Interviewer: The target is a PhoU domain-containing protein from Fusobacterium: KQLLPKNPATLALVGCQSWEVQETRAKMIFKLHSLSVELFNDISRAVKTGEKELYSTGLKKYQELKSYYKEVKREHFSRSENIPARLNTGYLDIINYYKRIADHTYNIIEYVMKI

The starting design is a 71-residue minibinder: QDVDDDEELRRFFRRLHDPRNPKTLRRLKPELRDIRRDLYAVPKLMKDLGFAAFADEYGPMITFDLDEDDE

The two are predicted to dock like this:
Amino acid sequence: KQLLPKNPATLALVGCQSWEVQETRAKMIFKLHSLSVELFNDISRAVKTGEKELYSTGLKKYQELKSYYKEVKREHFSRSENIPARLNTGYLDIINYYKRIADHTYNIIEYVMKI
Amino acid sequence: QDVDDDEELRRFFRRLHDPRNPKTLRRLKPELRDIRRDLYAVPKLMKDLGFAAFADEYGPMITFDLDEDDE
């Protein structure tokens, strides 16, 4: 079963589910990704160098990521527009990856800072 | 009172959980590896959903090398 268009008319059907909604979702995932990469790079550097101040900064970024993930998840479920099941499930899978990333990051911070 | 407790915790923390300690690194590397794996998985999923331009832009942006044997 194919969700992507076979021709331009089929692509318009996906866009008829509001390209604005799809673009908004992509931008939200973009921000989740940017936060996650920044957090990973900071925590990785903290682990390699032993710079404990980076763990405190990382905790703040973790809290920001966790808060934004919840907002993205809430927005995902609040849409009343009918979208193909594959896209809907795919977005949720992506959102949940960021929850896993946040959880792993917290485990590192918790272990090192004993919080 | 709180000052003494804070100082004792910092001393305990320094000795037990030094991130540069080999035992600490062995504990933390699997977590970092899991995060890296997940970060690489998301651009692939975005591409599958039709957002290839975003996926290409957000490929591996990771700057930390976790492998000790890369020389």

Where do they meet?

Designer: The binder's second helix lies along the target's helices, covering a largely hydrophobic strip that includes target F40, V47, I94, Y97, I101 and I108, bordered by R100 and H104. Its third helix brings aromatic rings against target A26 and F30. All structures here are predicted, and the binding outcomes are computed from them rather than measured.

Interviewer: Would the binder's F12L/D34N variant bind better or worse than the start?

Designer: About the same, by prediction. Binder position 12 has no stable contact either way, and N34 rests against target H104 as the aspartate does, suggesting that this charge is dispensable. Neither edit is kept.

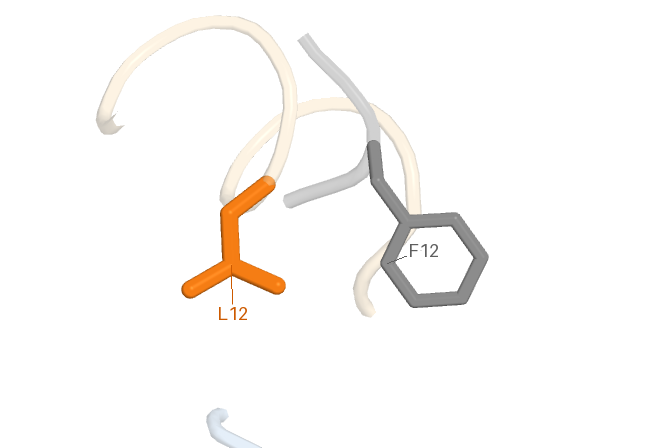
F12L is shown with the old side chain gray and the new one orange; target residues, blue elsewhere, are too distant to appear. In every panel, a dashed line is a polar contact in that particular model; a bond that most other predictions lack is treated as absent in the text.

Interviewer: How would you characterise T24I/I35M?

Designer: Neutral in the model, so it is set aside. Binder I24 gains packing against target Y111 and I115, while M35 keeps the isoleucine's partners and adds target T105. The extra contact brings no evident benefit.

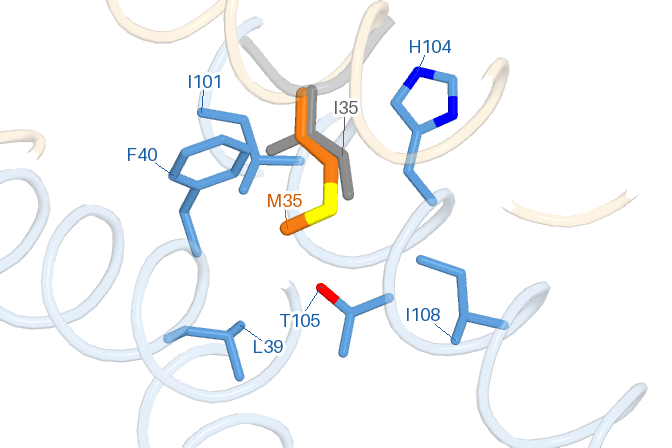
I35M is shown among target F40, I101, H104 and T105.

Interviewer: After D38F/F64L, how well does it bind?

Designer: Less well, the prediction says. Binder F38 packs against target R100 but cannot form the aspartate's salt bridge, and L64 loses the phenylalanine's contacts with target S44 and K48. Either loss could be responsible.

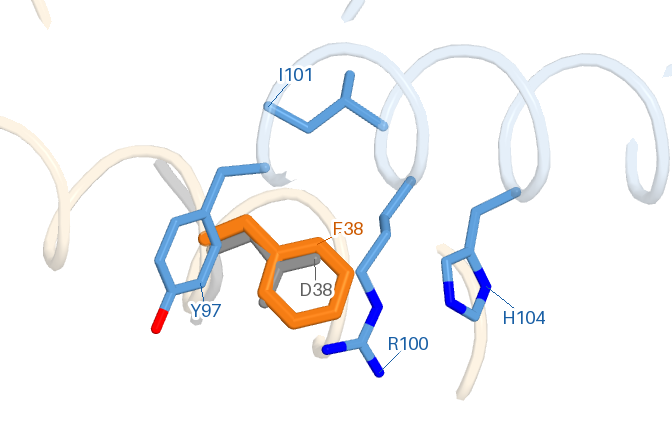
D38F is shown beside target Y97, R100, I101 and H104.

Interviewer: Would L32K/E57D tighten or loosen the grip?

Designer: It is predicted to loosen it greatly, leaving no reliable pose. Binder L32 normally sits against target F40, V47 and I108, whereas binder E57 has no regular partner. Putting a charge into that oily patch is the likelier problem.

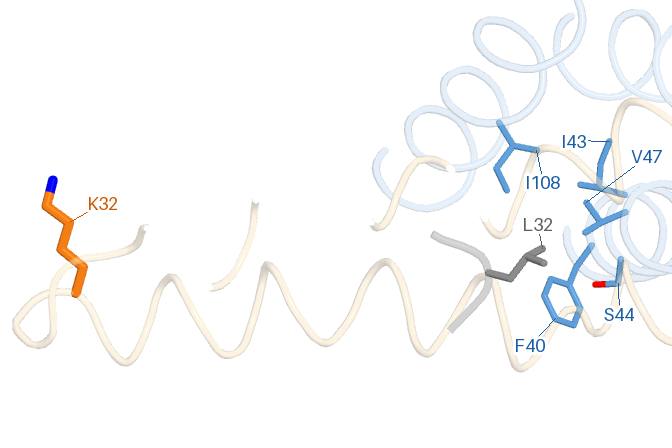
L32K is overlaid on the earlier pose near target F40, V47 and I108.

Interviewer: Does F54M/F64Y weaken or strengthen binding?

Designer: It weakens predicted binding. Binder M54 reaches target I29 and F30 as well as A26, and Y64 retains the old ring's partners. However, binder L39 and P43 lose contacts, so the second helix may sit less snugly.

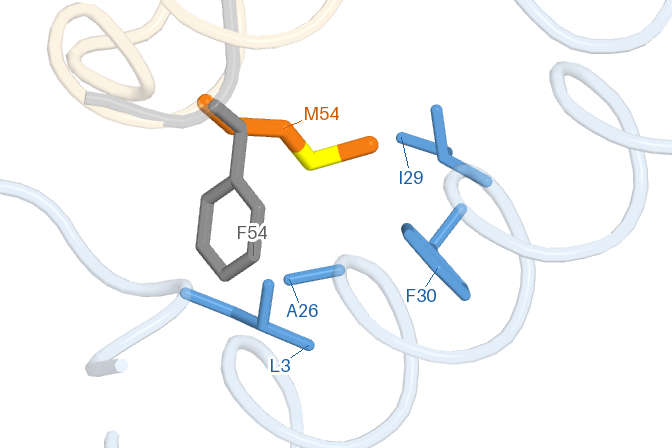
F54M is shown with target L3, A26, I29 and F30.

Interviewer: Does binding survive F12Y/T24L intact?

Designer: Yes, it is computed to be about unchanged. Binder position 12 still lacks a lasting contact, and position 24 goes from brushing target Y111 to brushing Y55 and V112. The start remains the best design so far.

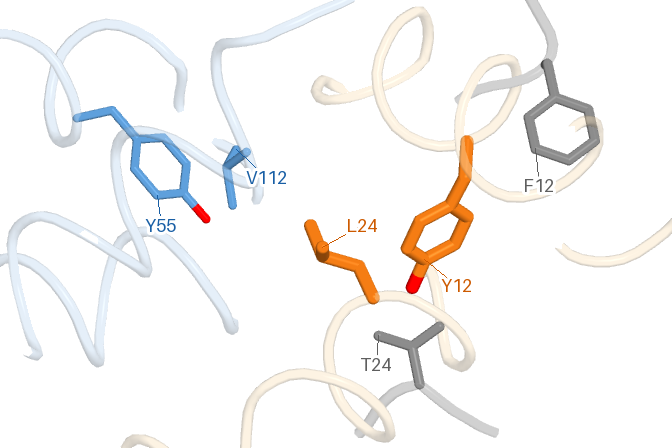
F12Y/T24L is shown with target Y55 and V112.

Interviewer: Would F13W/F51G bind better or worse?

Designer: Worse, according to the model. Binder W13 keeps target K52 and adds Y55, V112 and M113, but glycine at 51 removes the ring lying against target Q22, A26 and Y91. That loss plausibly outweighs the gain, and glycine may also destabilise the helix.

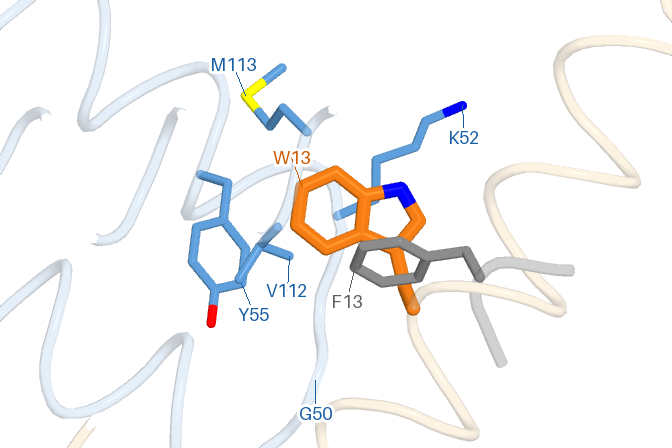
F13W is shown near target K52, Y55, V112 and M113.

Interviewer: What is the effect of E31K/D48N?

Designer: Unfavourable: predicted binding suffers. Binder K31 still touches target I108 but lacks the glutamate's hydrogen bond to target H104. Binder position 48 goes from no stable contact to grazing target R86, so I suspect the missing hydrogen bond matters more.

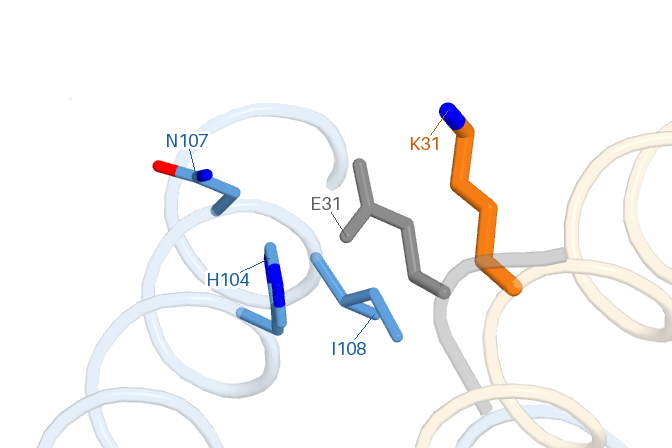
E31K is shown beside target H104, N107 and I108.

Interviewer: How well does the L28W/I62V candidate bind?

Designer: Probably less well, as modelled, and its pose is uncertain. Binder L28 fits among target V47, I108 and Y111, where tryptophan may be too bulky. Shortening binder I62 could also cost its contact with target F40.

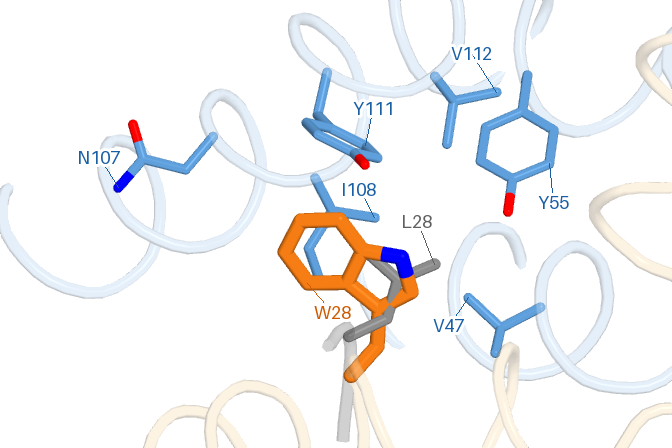
L28W is shown among target V47, I108, Y111 and V112.

Interviewer: Would F54V/F64L tighten or loosen the hold?

Designer: Loosen it, by prediction. The binder's original rings touch target A26 from position 54, and target S44 and K48 from 64. Neither replacement keeps a stable contact, perhaps for lack of reach.

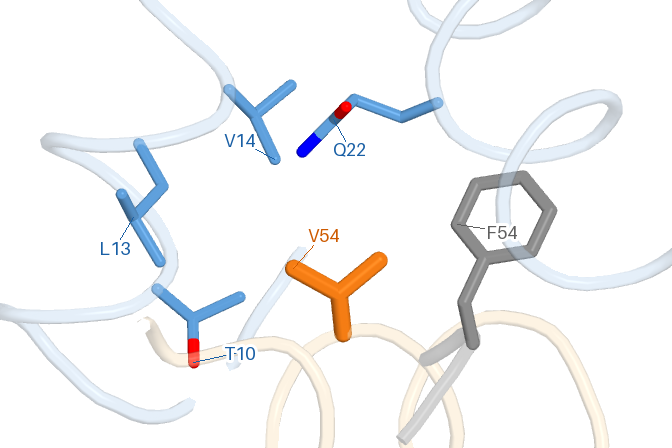
F54V is shown with target T10, L13, V14 and Q22.

Interviewer: Does R36M/L49Y weaken or strengthen binding?

Designer: It strengthens modelled binding, and both edits carry forward. Binder M36 meets target F40 as the arginine does, but without a charge, which may suit that surface. Binder Y49 keeps target G90 and loses L87. The pose also shifts, bringing binder F12 onto target F40 and S44 while binder L28 and L32 leave target V47, so the credit is hard to assign.

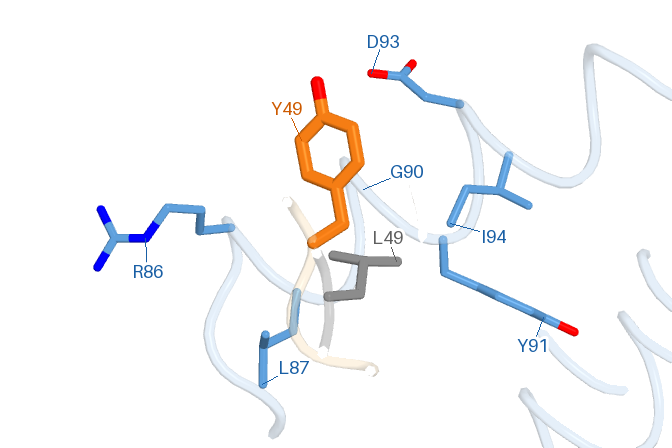
L49Y is shown near target R86, L87, G90 and I94.

Interviewer: On that new background, does binding survive L32E/A41Y intact?

Designer: No, it is predicted to weaken sharply, with no dependable pose. Binder L32's packing against target F40 and I108 again appears ill suited to a charge. Tyrosine replacing binder A41 might also crowd target Y97.

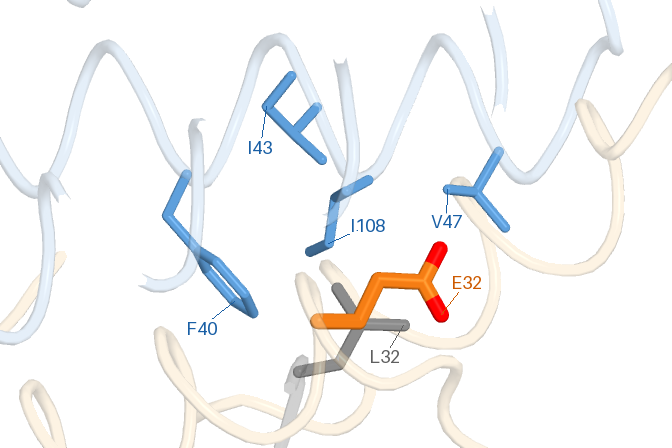
L32E is overlaid on the earlier pose near target F40, I43, V47 and I108.

Interviewer: Would E57R/M61D bind better or worse than the best design so far?

Designer: Better in the prediction, and both edits stay. Binder position 57, previously unengaged, now grazes target E23, and binder Y58 gains a hydrogen bond to that same glutamate. Swapping a negative charge for a positive one nearby plausibly helps. Binder position 61 has no settled contact before or after, though an indirect contribution is possible.

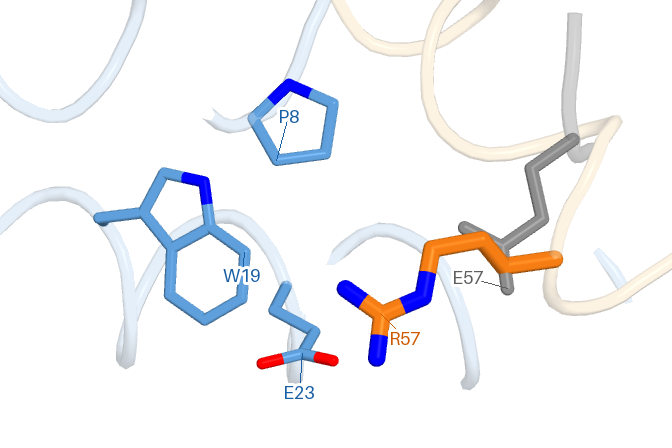
E57R is shown with target P8, W19 and E23.

Interviewer: How would you characterise L28I/V42A?

Designer: Favourable: computed binding improves, and both are kept. Binder I28 retains target V47 and I108 but gives up Y111 and V112, while A42 still meets target Y97 and Y98. Binder L45 gains target D93, and M46 gains target I94 while leaving H33. The changed side chains may let the helix settle more comfortably.

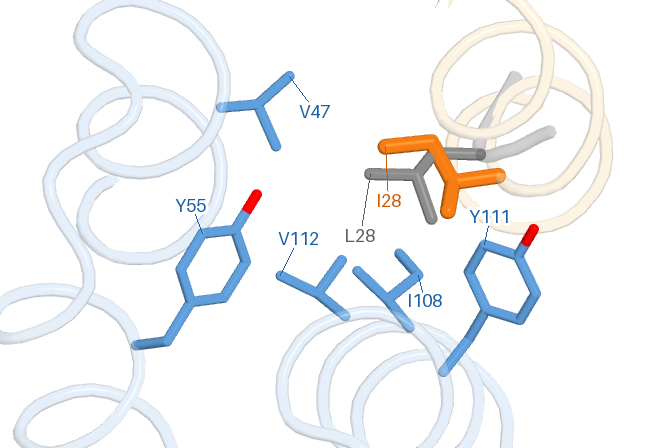
L28I is shown among target V47, I108, Y111 and V112.

Interviewer: After D38E/M46L, how well does it bind?

Designer: It is expected to bind less well. Binder E38 hydrogen-bonds with target Y97 through backbone, but loses the salt bridge to target R100 despite keeping its charge, so length seems important. Binder L46 also lacks the methionine's contact with target Y98.

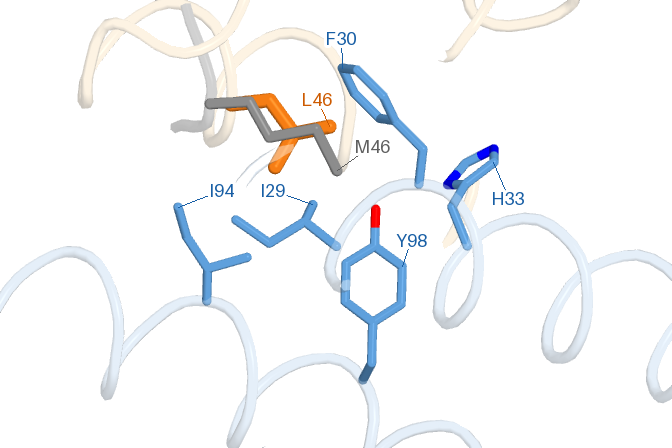
M46L is shown with target I29, F30, I94 and Y98.

Interviewer: Would D38E/F54L tighten or loosen the grip?

Designer: Loosen it greatly, the model suggests. The pose shifts, the bridge to target R100 is again absent, and binder L54 loses target W19, Q22 and E23 while gaining I29. Since the previous candidate shares D38E, F54L appears costlier than M46L on that background.

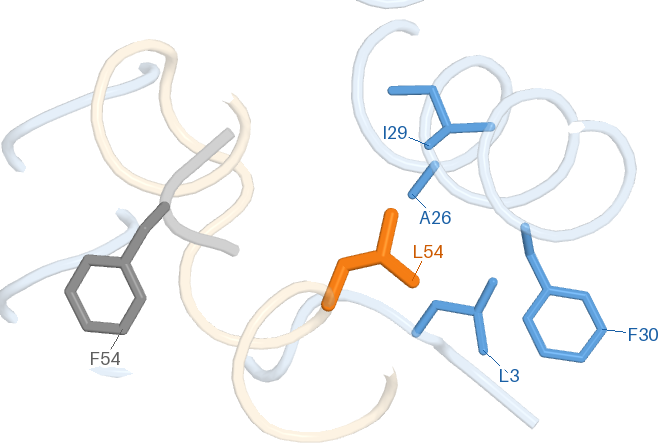
F54L is shown with target L3, A26, I29 and F30.

Interviewer: Does L39H/G50L weaken or strengthen binding?

Designer: Predicted binding weakens severely, and no trustworthy pose emerges. Binder L39 nestles against target S36, F40 and I101, probably a poor home for polar histidine. Binder G50 only skims target T10, but its loop may need glycine's flexibility.

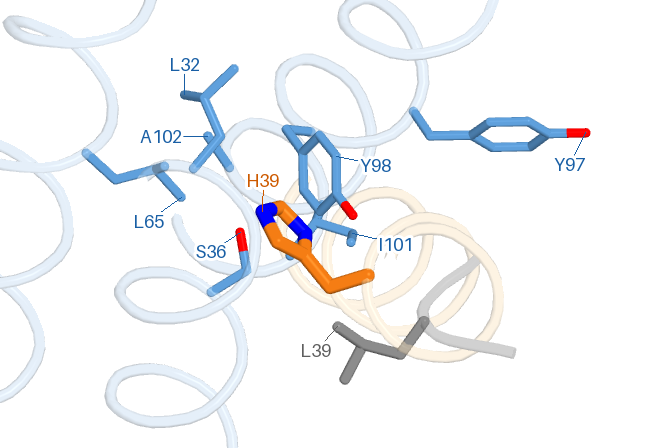
L39H is overlaid on the earlier pose near target S36, Y97, Y98 and I101.

Interviewer: Does binding come through Y49E/R57T intact?

Designer: No, it weakens in the model. In the best design so far, binder R57 forms a salt bridge with target E23, which threonine cannot replace. Binder E49 keeps target G90 but trades R86 for I94, placing a charge beside a hydrophobic side chain. Both edits could contribute.

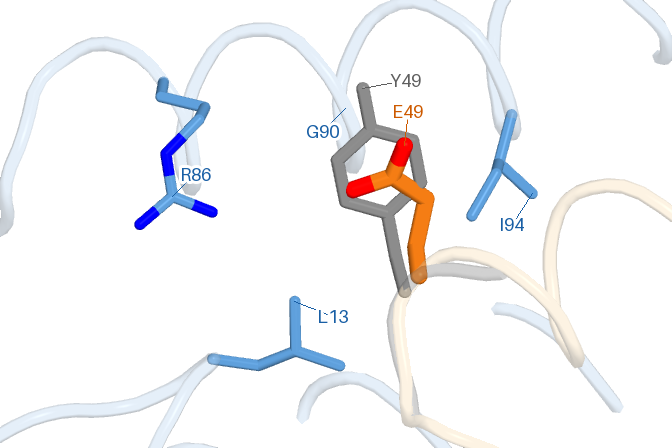
Y49E is shown near target L13, R86, G90 and I94.

Interviewer: Would E31I/F54S bind better or worse?

Designer: Far worse, by prediction. Binder I31 still packs against target H104 and I108 but loses the hydrogen bonds to H104 and N107. Binder S54 keeps none of the ring's contacts, and the pose shifts, perhaps because separate anchors are lost together.

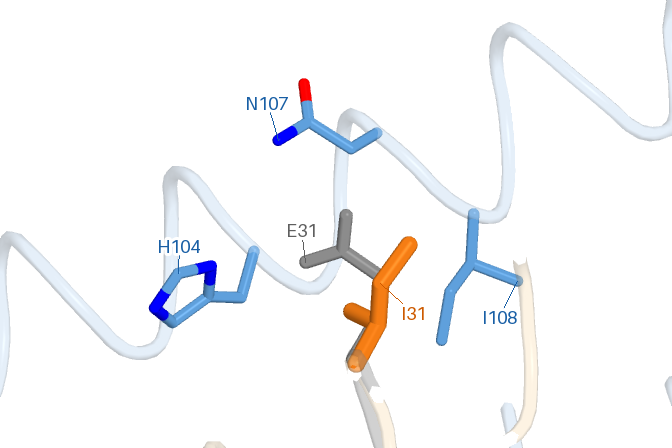
E31I is shown beside target H104, N107 and I108.

Interviewer: Which design is best overall?

Designer: The one carrying L28I/R36M/V42A/L49Y/E57R/M61D. It is predicted to bind far better than the start, with a confidently modelled interface.

Its sequence is: QDVDDDEELRRFFRRLHDPRNPKTLRRIKPELRDIMRDLYAAPKLMKDYGFAAFADRYGPDITFDLDEDDE

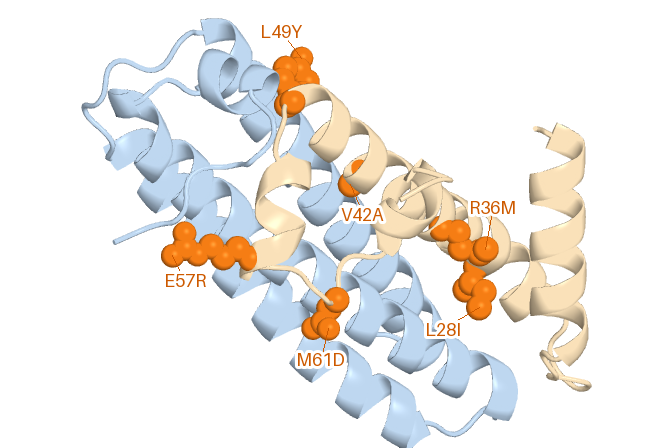
The final complex shows the target in pale blue, the binder in pale orange and the side chains changed from the start as orange spheres.

Interviewer: What does this target want from a binder?

Designer: The predictions favour a helix with a hydrophobic face: binder I28, L32, I35, M36, L39, A42 and M46, running from target V47 and I108, past F40 and I101, to Y98 and I94. Methionine seems tolerated at binder position 35, and alanine suffices at 42. Along the edge, they favour binder E31 hydrogen-bonding to target H104 and N107, and the short binder D38 pairing with target R100.

Further along, they favour aromatic rings: binder Y49 beside target R86 and G90, and binder F51, F54 and Y58 over the target surface around A26 and F30, with binder R57 facing target E23.

Because the edits come in pairs, individual roles remain inferences. Still, the predictions argue against a charge at binder position 32, a polar residue at 39, great bulk at 28, and replacing E31, D38 or the phenylalanines at 51, 54 and 64.